The starting design was a helical minibinder of 79 residues, modelled against the ribonuclease VapC from Betaproteobacteria.

Target sequence: MRCFFDTNILVYSRDPDEPSRRAIARALIENAIEEESFVVSTQVLVEFYATSVRRRLLGPGQALELVRFWGGFDTVPQTPELVARGLELHQAHSLAPWDGLIVQAALDSRCVVLLSEDMQHGRRFGGLEIANPFLADAAHEAPSIPYGTGKASARSRKARKGSR

Starting binder sequence: MTIEEFEAVAKIFENNIENMDAEDLKKAFRYAFRLLERMILRLDDEPFDDEEREEYSEVIRAFFKLIRRLQREMREKRR

The binder rested its second and third helices, and the loop between them, on a largely helical face of the target. Binder Phe33, Leu36, Phe64 and Ile67 gathered around target Phe69. Binder Glu37 formed salt bridges with target Arg14 and Arg26, while binder Arg30 paired with target Glu34, and binder Arg75 and Arg78 with target Glu36.

All structures and binding outcomes here are predictions, unsupported by any affinity measurement. Each trial mutated the incumbent, the best design up to that point, and was compared with it. Residues belong to the binder unless assigned to the target.

Trial 1 changed glutamate 37 to lysine and arginine 78 to glutamate, and the calculation strongly disfavored the pair. No reliable binding arrangement emerged. Both mutations reversed a charge in a salt bridge, probably setting lysine against target Arg14 and Arg26, and glutamate against target Glu36.

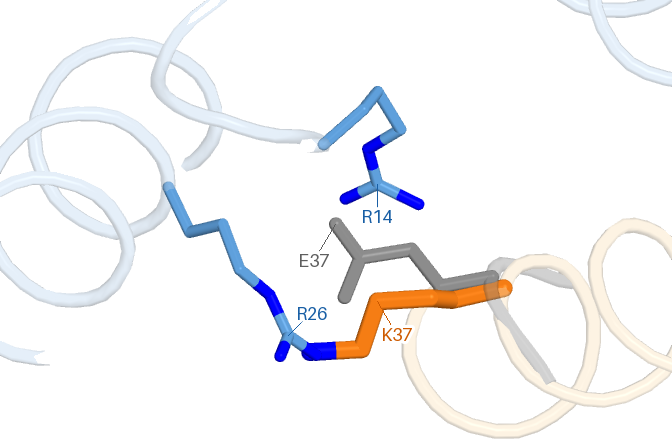
Glutamate 37 to lysine, laid onto the earlier pose near target Arg14 and Arg26, with the old side chain gray, the new one orange and target residues blue. Only one of the repeated predictions is pictured each time, with dashes for its possible hydrogen bonds; the description keeps to bonds found in a majority of the models.

Trial 2 combined glutamate 37 to leucine, aspartate 44 to glutamine and arginine 75 to lysine, and was expected to reduce affinity greatly. Again the binder could not be placed with confidence. Leucine could not replace the salt bridges of Glu37. The other mutations altered Arg75's pairing with target Glu36 and the loop residue that had hydrogen bonded to the backbone of target Gly61 and Gln62.

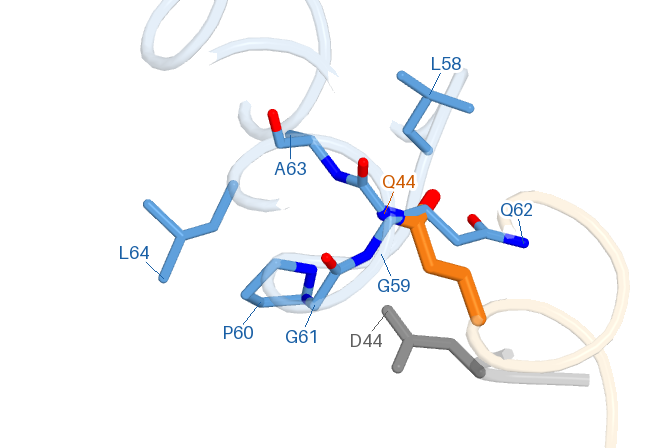
Aspartate 44 to glutamine, laid onto the earlier pose beside target Gly59, Gly61 and Gln62.

In trial 3, leucine 43 to serine, isoleucine 60 to lysine and phenylalanine 64 to tryptophan came out far behind in the prediction. Ser43 gave up the leucine's contact with target Gly61. Lys60 gained a salt bridge to target Glu65, and Trp64 kept target Phe69 while exchanging target Arg68 for Gly72 and Phe73. The new contacts apparently did not compensate for the altered nonpolar packing.

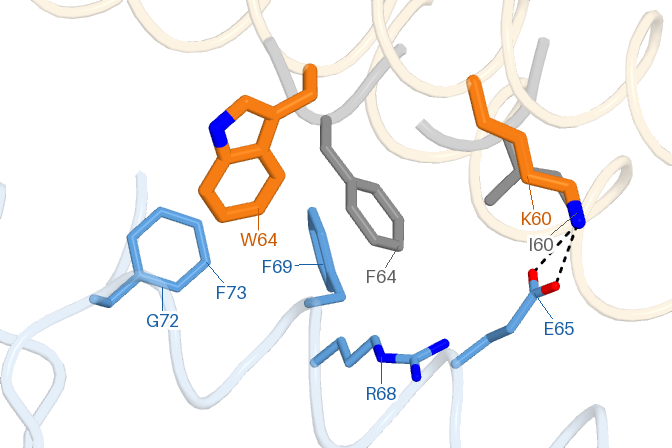
Phenylalanine 64 to tryptophan and isoleucine 60 to lysine, with target Glu65, Arg68, Phe69, Gly72 and Phe73.

Trial 4 introduced phenylalanine 33 to methionine, leucine 41 to methionine and arginine 68 to histidine, which together were expected to enhance affinity. Met33 retained target Phe69 but let go of target Glu30 and Ile33. Met41 preserved a backbone hydrogen bond to target Gln62 and added packing against target Arg14, Leu58 and Gln62. His68 lay against target Gly72 and Phe73, without the arginine's hydrogen bond. The reach of the flexible Met41 may have helped, though no mutation was tested alone. This variant became the incumbent.

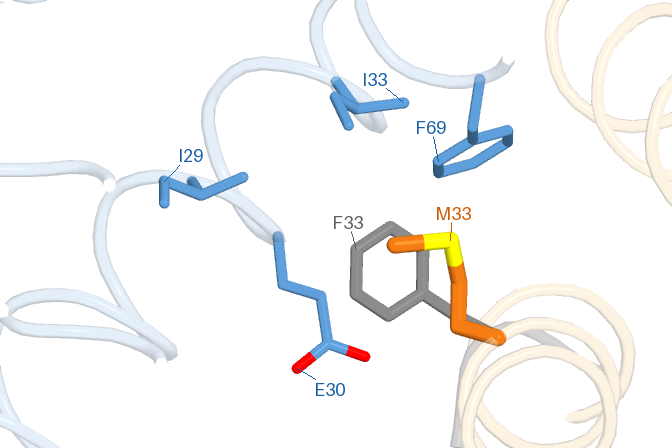
Phenylalanine 33 to methionine, with target Ile29, Glu30, Ile33 and Phe69.

Lysine 26 to glutamate, serine 57 to leucine and phenylalanine 64 to lysine, in trial 5, were predicted to be very harmful as a set. At position 26, a salt bridge with target Glu34 became a meeting of like charges. Leu57 settled against target Glu65, which serine had only grazed. Lys64 formed a salt bridge with that glutamate and still touched target Phe69, but without an aromatic ring. Repulsion and weaker ring packing were both plausible costs.

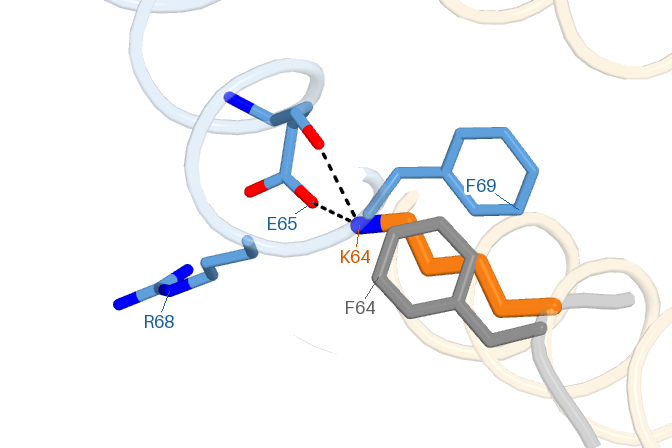
Phenylalanine 64 to lysine, with target Glu65, Arg68 and Phe69.

The calculation heavily disfavored trial 6, comprising leucine 43 to arginine, arginine 53 to isoleucine and phenylalanine 64 to glycine. Gly64 scarcely reached target Phe69, Arg43 contacted target Gln62 instead of Glu65, and Ile53 lost a marginal contact with target Gly61. The binder shifted, separating Ile40 from target Gln62 and Glu65. Glycine probably left a cavity and may also have loosened the third helix.

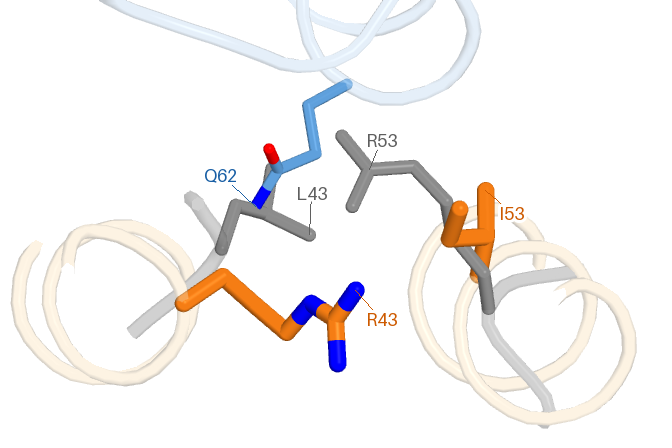
Leucine 43 to arginine and arginine 53 to isoleucine, with target Gln62 and the old binder laid onto the new pose.

Trial 7 made aspartate 45 to glutamate, isoleucine 60 to threonine and isoleucine 67 to leucine, and fell far behind in the prediction. Glu45 lost only a faint contact with target Gln62, while Thr60 and Leu67 kept their partners, target Glu65 and Phe69. Leu43 also left target Glu65. These modest differences did not explain so large a setback.

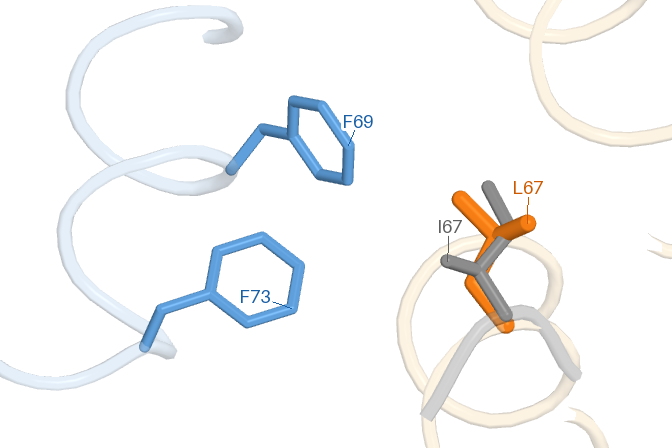
Isoleucine 67 to leucine, with target Phe69 and Phe73.

Trial 8 paired glutamate 46 to proline with serine 57 to leucine and came out ahead in the prediction. Leu57 turned a glancing contact with target Glu65 into packing, although Met41, Leu43 and Asp44 each lost a contact. Position 46 stayed clear of the target, but proline may have stiffened the loop. Both mutations were carried forward, which suggested that Leu57 had not been the main liability in trial 5.

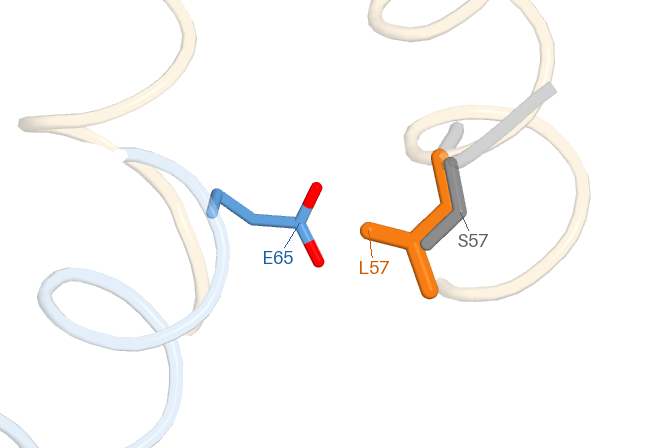
Serine 57 to leucine, with target Glu65.

Glutamate 37 to aspartate, leucine 43 to valine and phenylalanine 64 to lysine made up trial 9, which was expected to reduce affinity. Asp37 kept both salt bridges, and Val43 remained against target Gly61 and Gln62. Lys64 again paired with target Glu65, while Arg61 lost its own bridge to that residue. The lysine thus seemed to sacrifice an aromatic ring merely to take over an existing charge pair.

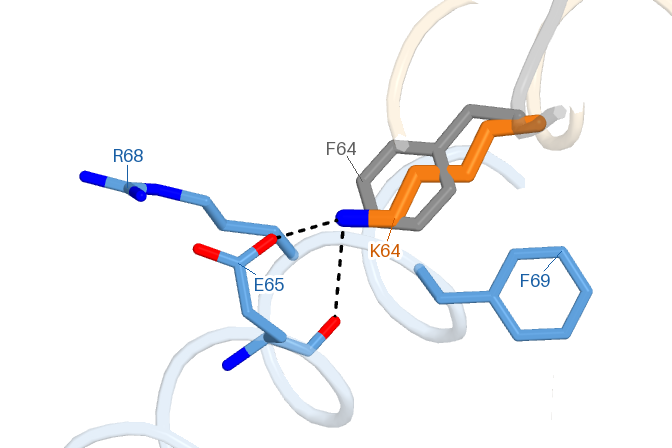
Phenylalanine 64 to lysine, beside target Glu65, Arg68 and Phe69.

For trial 10, glutamate 37 to leucine and isoleucine 60 to valine, the predicted harm was severe. No dependable pose was found. Ile60 had only brushed target Glu65 in this incumbent, so the likelier cause was removal of the carboxylate facing target Arg14 and Arg26, as in trials 1 and 2.

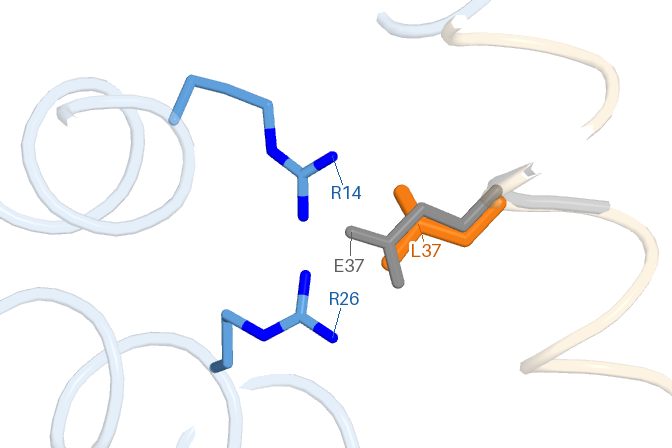
Glutamate 37 to leucine, laid onto the earlier pose near target Arg14 and Arg26.

Trial 11 changed glutamate 14 to methionine, glutamate 37 to aspartate and lysine 77 to leucine, and was favored by the calculation. Asp37 held the salt bridges to target Arg14 and Arg26, though it no longer packed against the former. Positions 14 and 77 had no lasting target contact before or after. The contacts left the gain unexplained, but the shorter acid was evidently tolerated. All three mutations entered the incumbent.

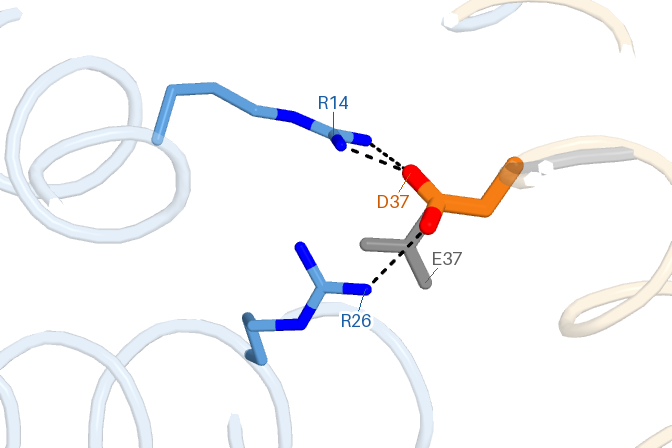
Glutamate 37 to aspartate, with target Arg14 and Arg26.

In trial 12, leucine 25 to alanine, phenylalanine 48 to tyrosine and methionine 74 to leucine were predicted to be harmless but no improvement, so the incumbent stayed. Positions 25 and 48 lay off the interface. Leu74 largely withdrew from target Glu34, suggesting that the methionine's contact there mattered little.

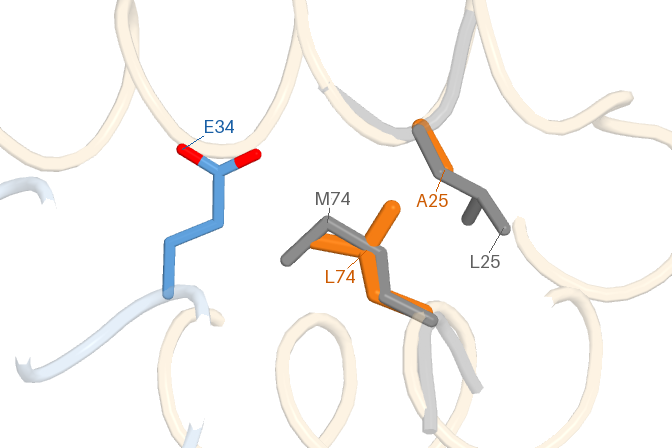
Methionine 74 to leucine and leucine 25 to alanine, with target Glu34.

Trial 13, leucine 36 to phenylalanine with isoleucine 67 to leucine, came out behind in the prediction. Both positions contacted target Phe69 before and after. Extra bulk or shifted branching may have spoiled the fit around that ring, although the contacts did not show it.

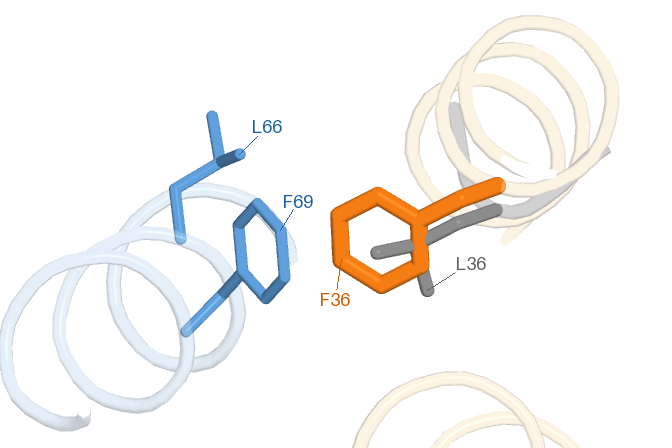
Leucine 36 to phenylalanine, with target Leu66 and Phe69.

Glutamate 7 to arginine and arginine 42 to alanine, in trial 14, left predicted affinity essentially unchanged and were not kept. Position 7, in the first helix, had no steady target partner, and either residue at position 42 only skimmed target Gln62. Charge appeared to matter little at these peripheral sites.

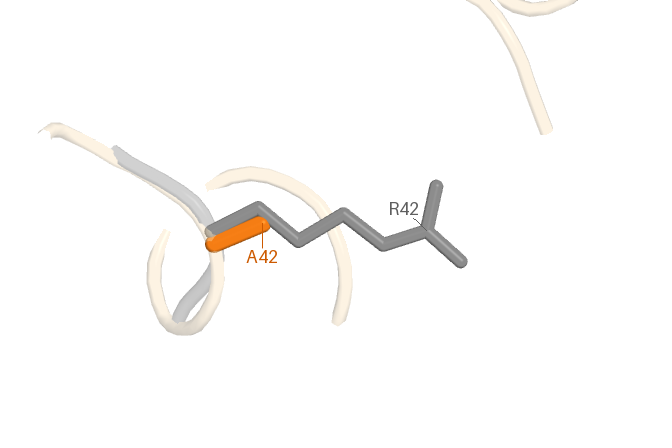
Arginine 42 to alanine, with no target residue close enough to be drawn.

Trial 15 brought together arginine 34 to histidine, leucine 43 to threonine and glutamine 71 to glycine, and the calculation disfavored it. His34 lost a salt bridge to target Glu30, and the smaller, polar Thr43 only grazed target Gly61, Gln62 and Glu65. Gly71 gave up a hydrogen bond to the backbone of target Ile33 and packing against target Glu36 and Phe73. Asp44 regained its hydrogen bonds to the target backbone, apparently too little to offset these losses.

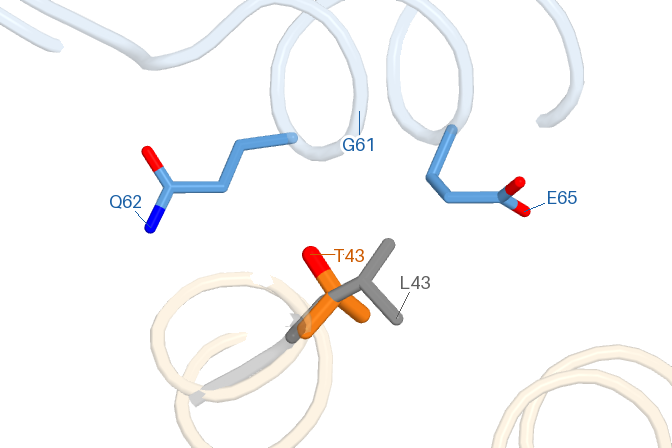
Leucine 43 to threonine, with target Gly61, Gln62 and Glu65.

Trial 16 combined lysine 26 to glutamate, leucine 43 to valine and glutamate 58 to arginine, and was expected to reduce affinity sharply. Glu26 replaced the lysine's packing against target Glu34 with like charges in proximity. Val43 kept target Gly61 but lost target Gln62, and position 58 stayed out of contact. The repulsion shared with trial 5 was a likely contributor.

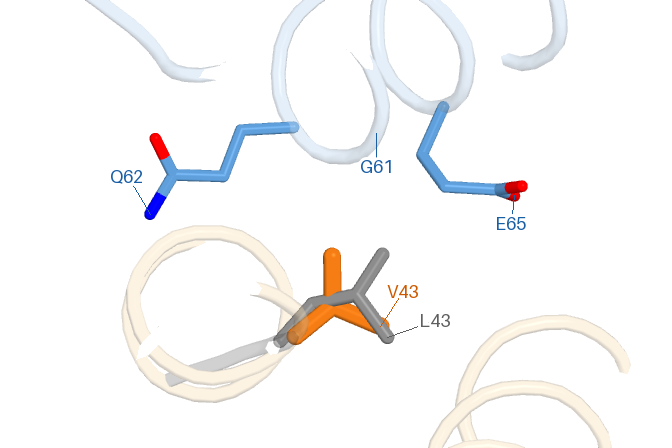
Leucine 43 to valine, with target Gly61, Gln62 and Glu65.

The best design overall was that of trial 11, which also carried the mutations of trials 4 and 8. It came out far ahead of the start in the prediction, with a confidently modelled interface.

Final binder sequence: MTIEEFEAVAKIFMNNIENMDAEDLKKAFRYAMRLLDRMIMRLDDPPFDDEEREEYLEVIRAFFKLIHRLQREMRELRR

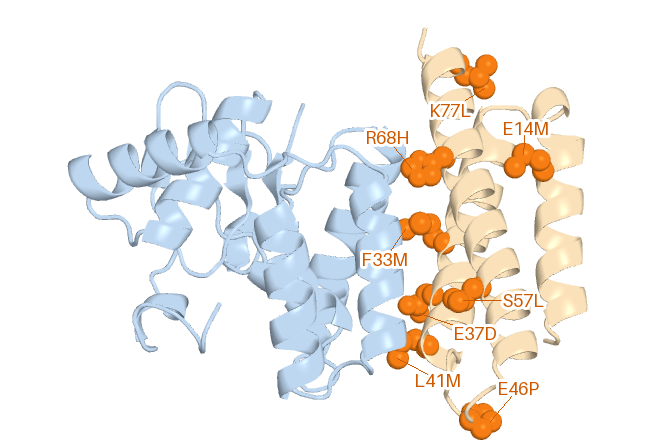
The whole final complex, with the target pale blue, the binder pale orange and side chains that differ from the start as orange spheres.

The predictions favored, most consistently, an acid at binder position 37 facing target Arg14 and Arg26. Aspartate or glutamate served, whereas every variant with leucine or lysine there lacked a reliable pose. Around target Phe69 they favored the nonpolar cluster of Met33, Leu36, Phe64 and Ile67, and every variant replacing one of the last three fell behind. Along target Leu58 to Leu66, the preferred design offered the hydrophobic Ile40, Met41, Leu43 and Leu57, with His68 and Gln71 further along against target Phe73. Target Glu30, Glu34 and Glu36 were met by the basic Lys26, Arg30, Arg34, Arg75 and Arg78.

Since mutations were tested in groups, individual preferences remained inferences. The calculations argued against acids facing the target's acidic patch, against swapping Leu43 for smaller or polar residues, and against trading nonpolar packing for another salt bridge to target Glu65.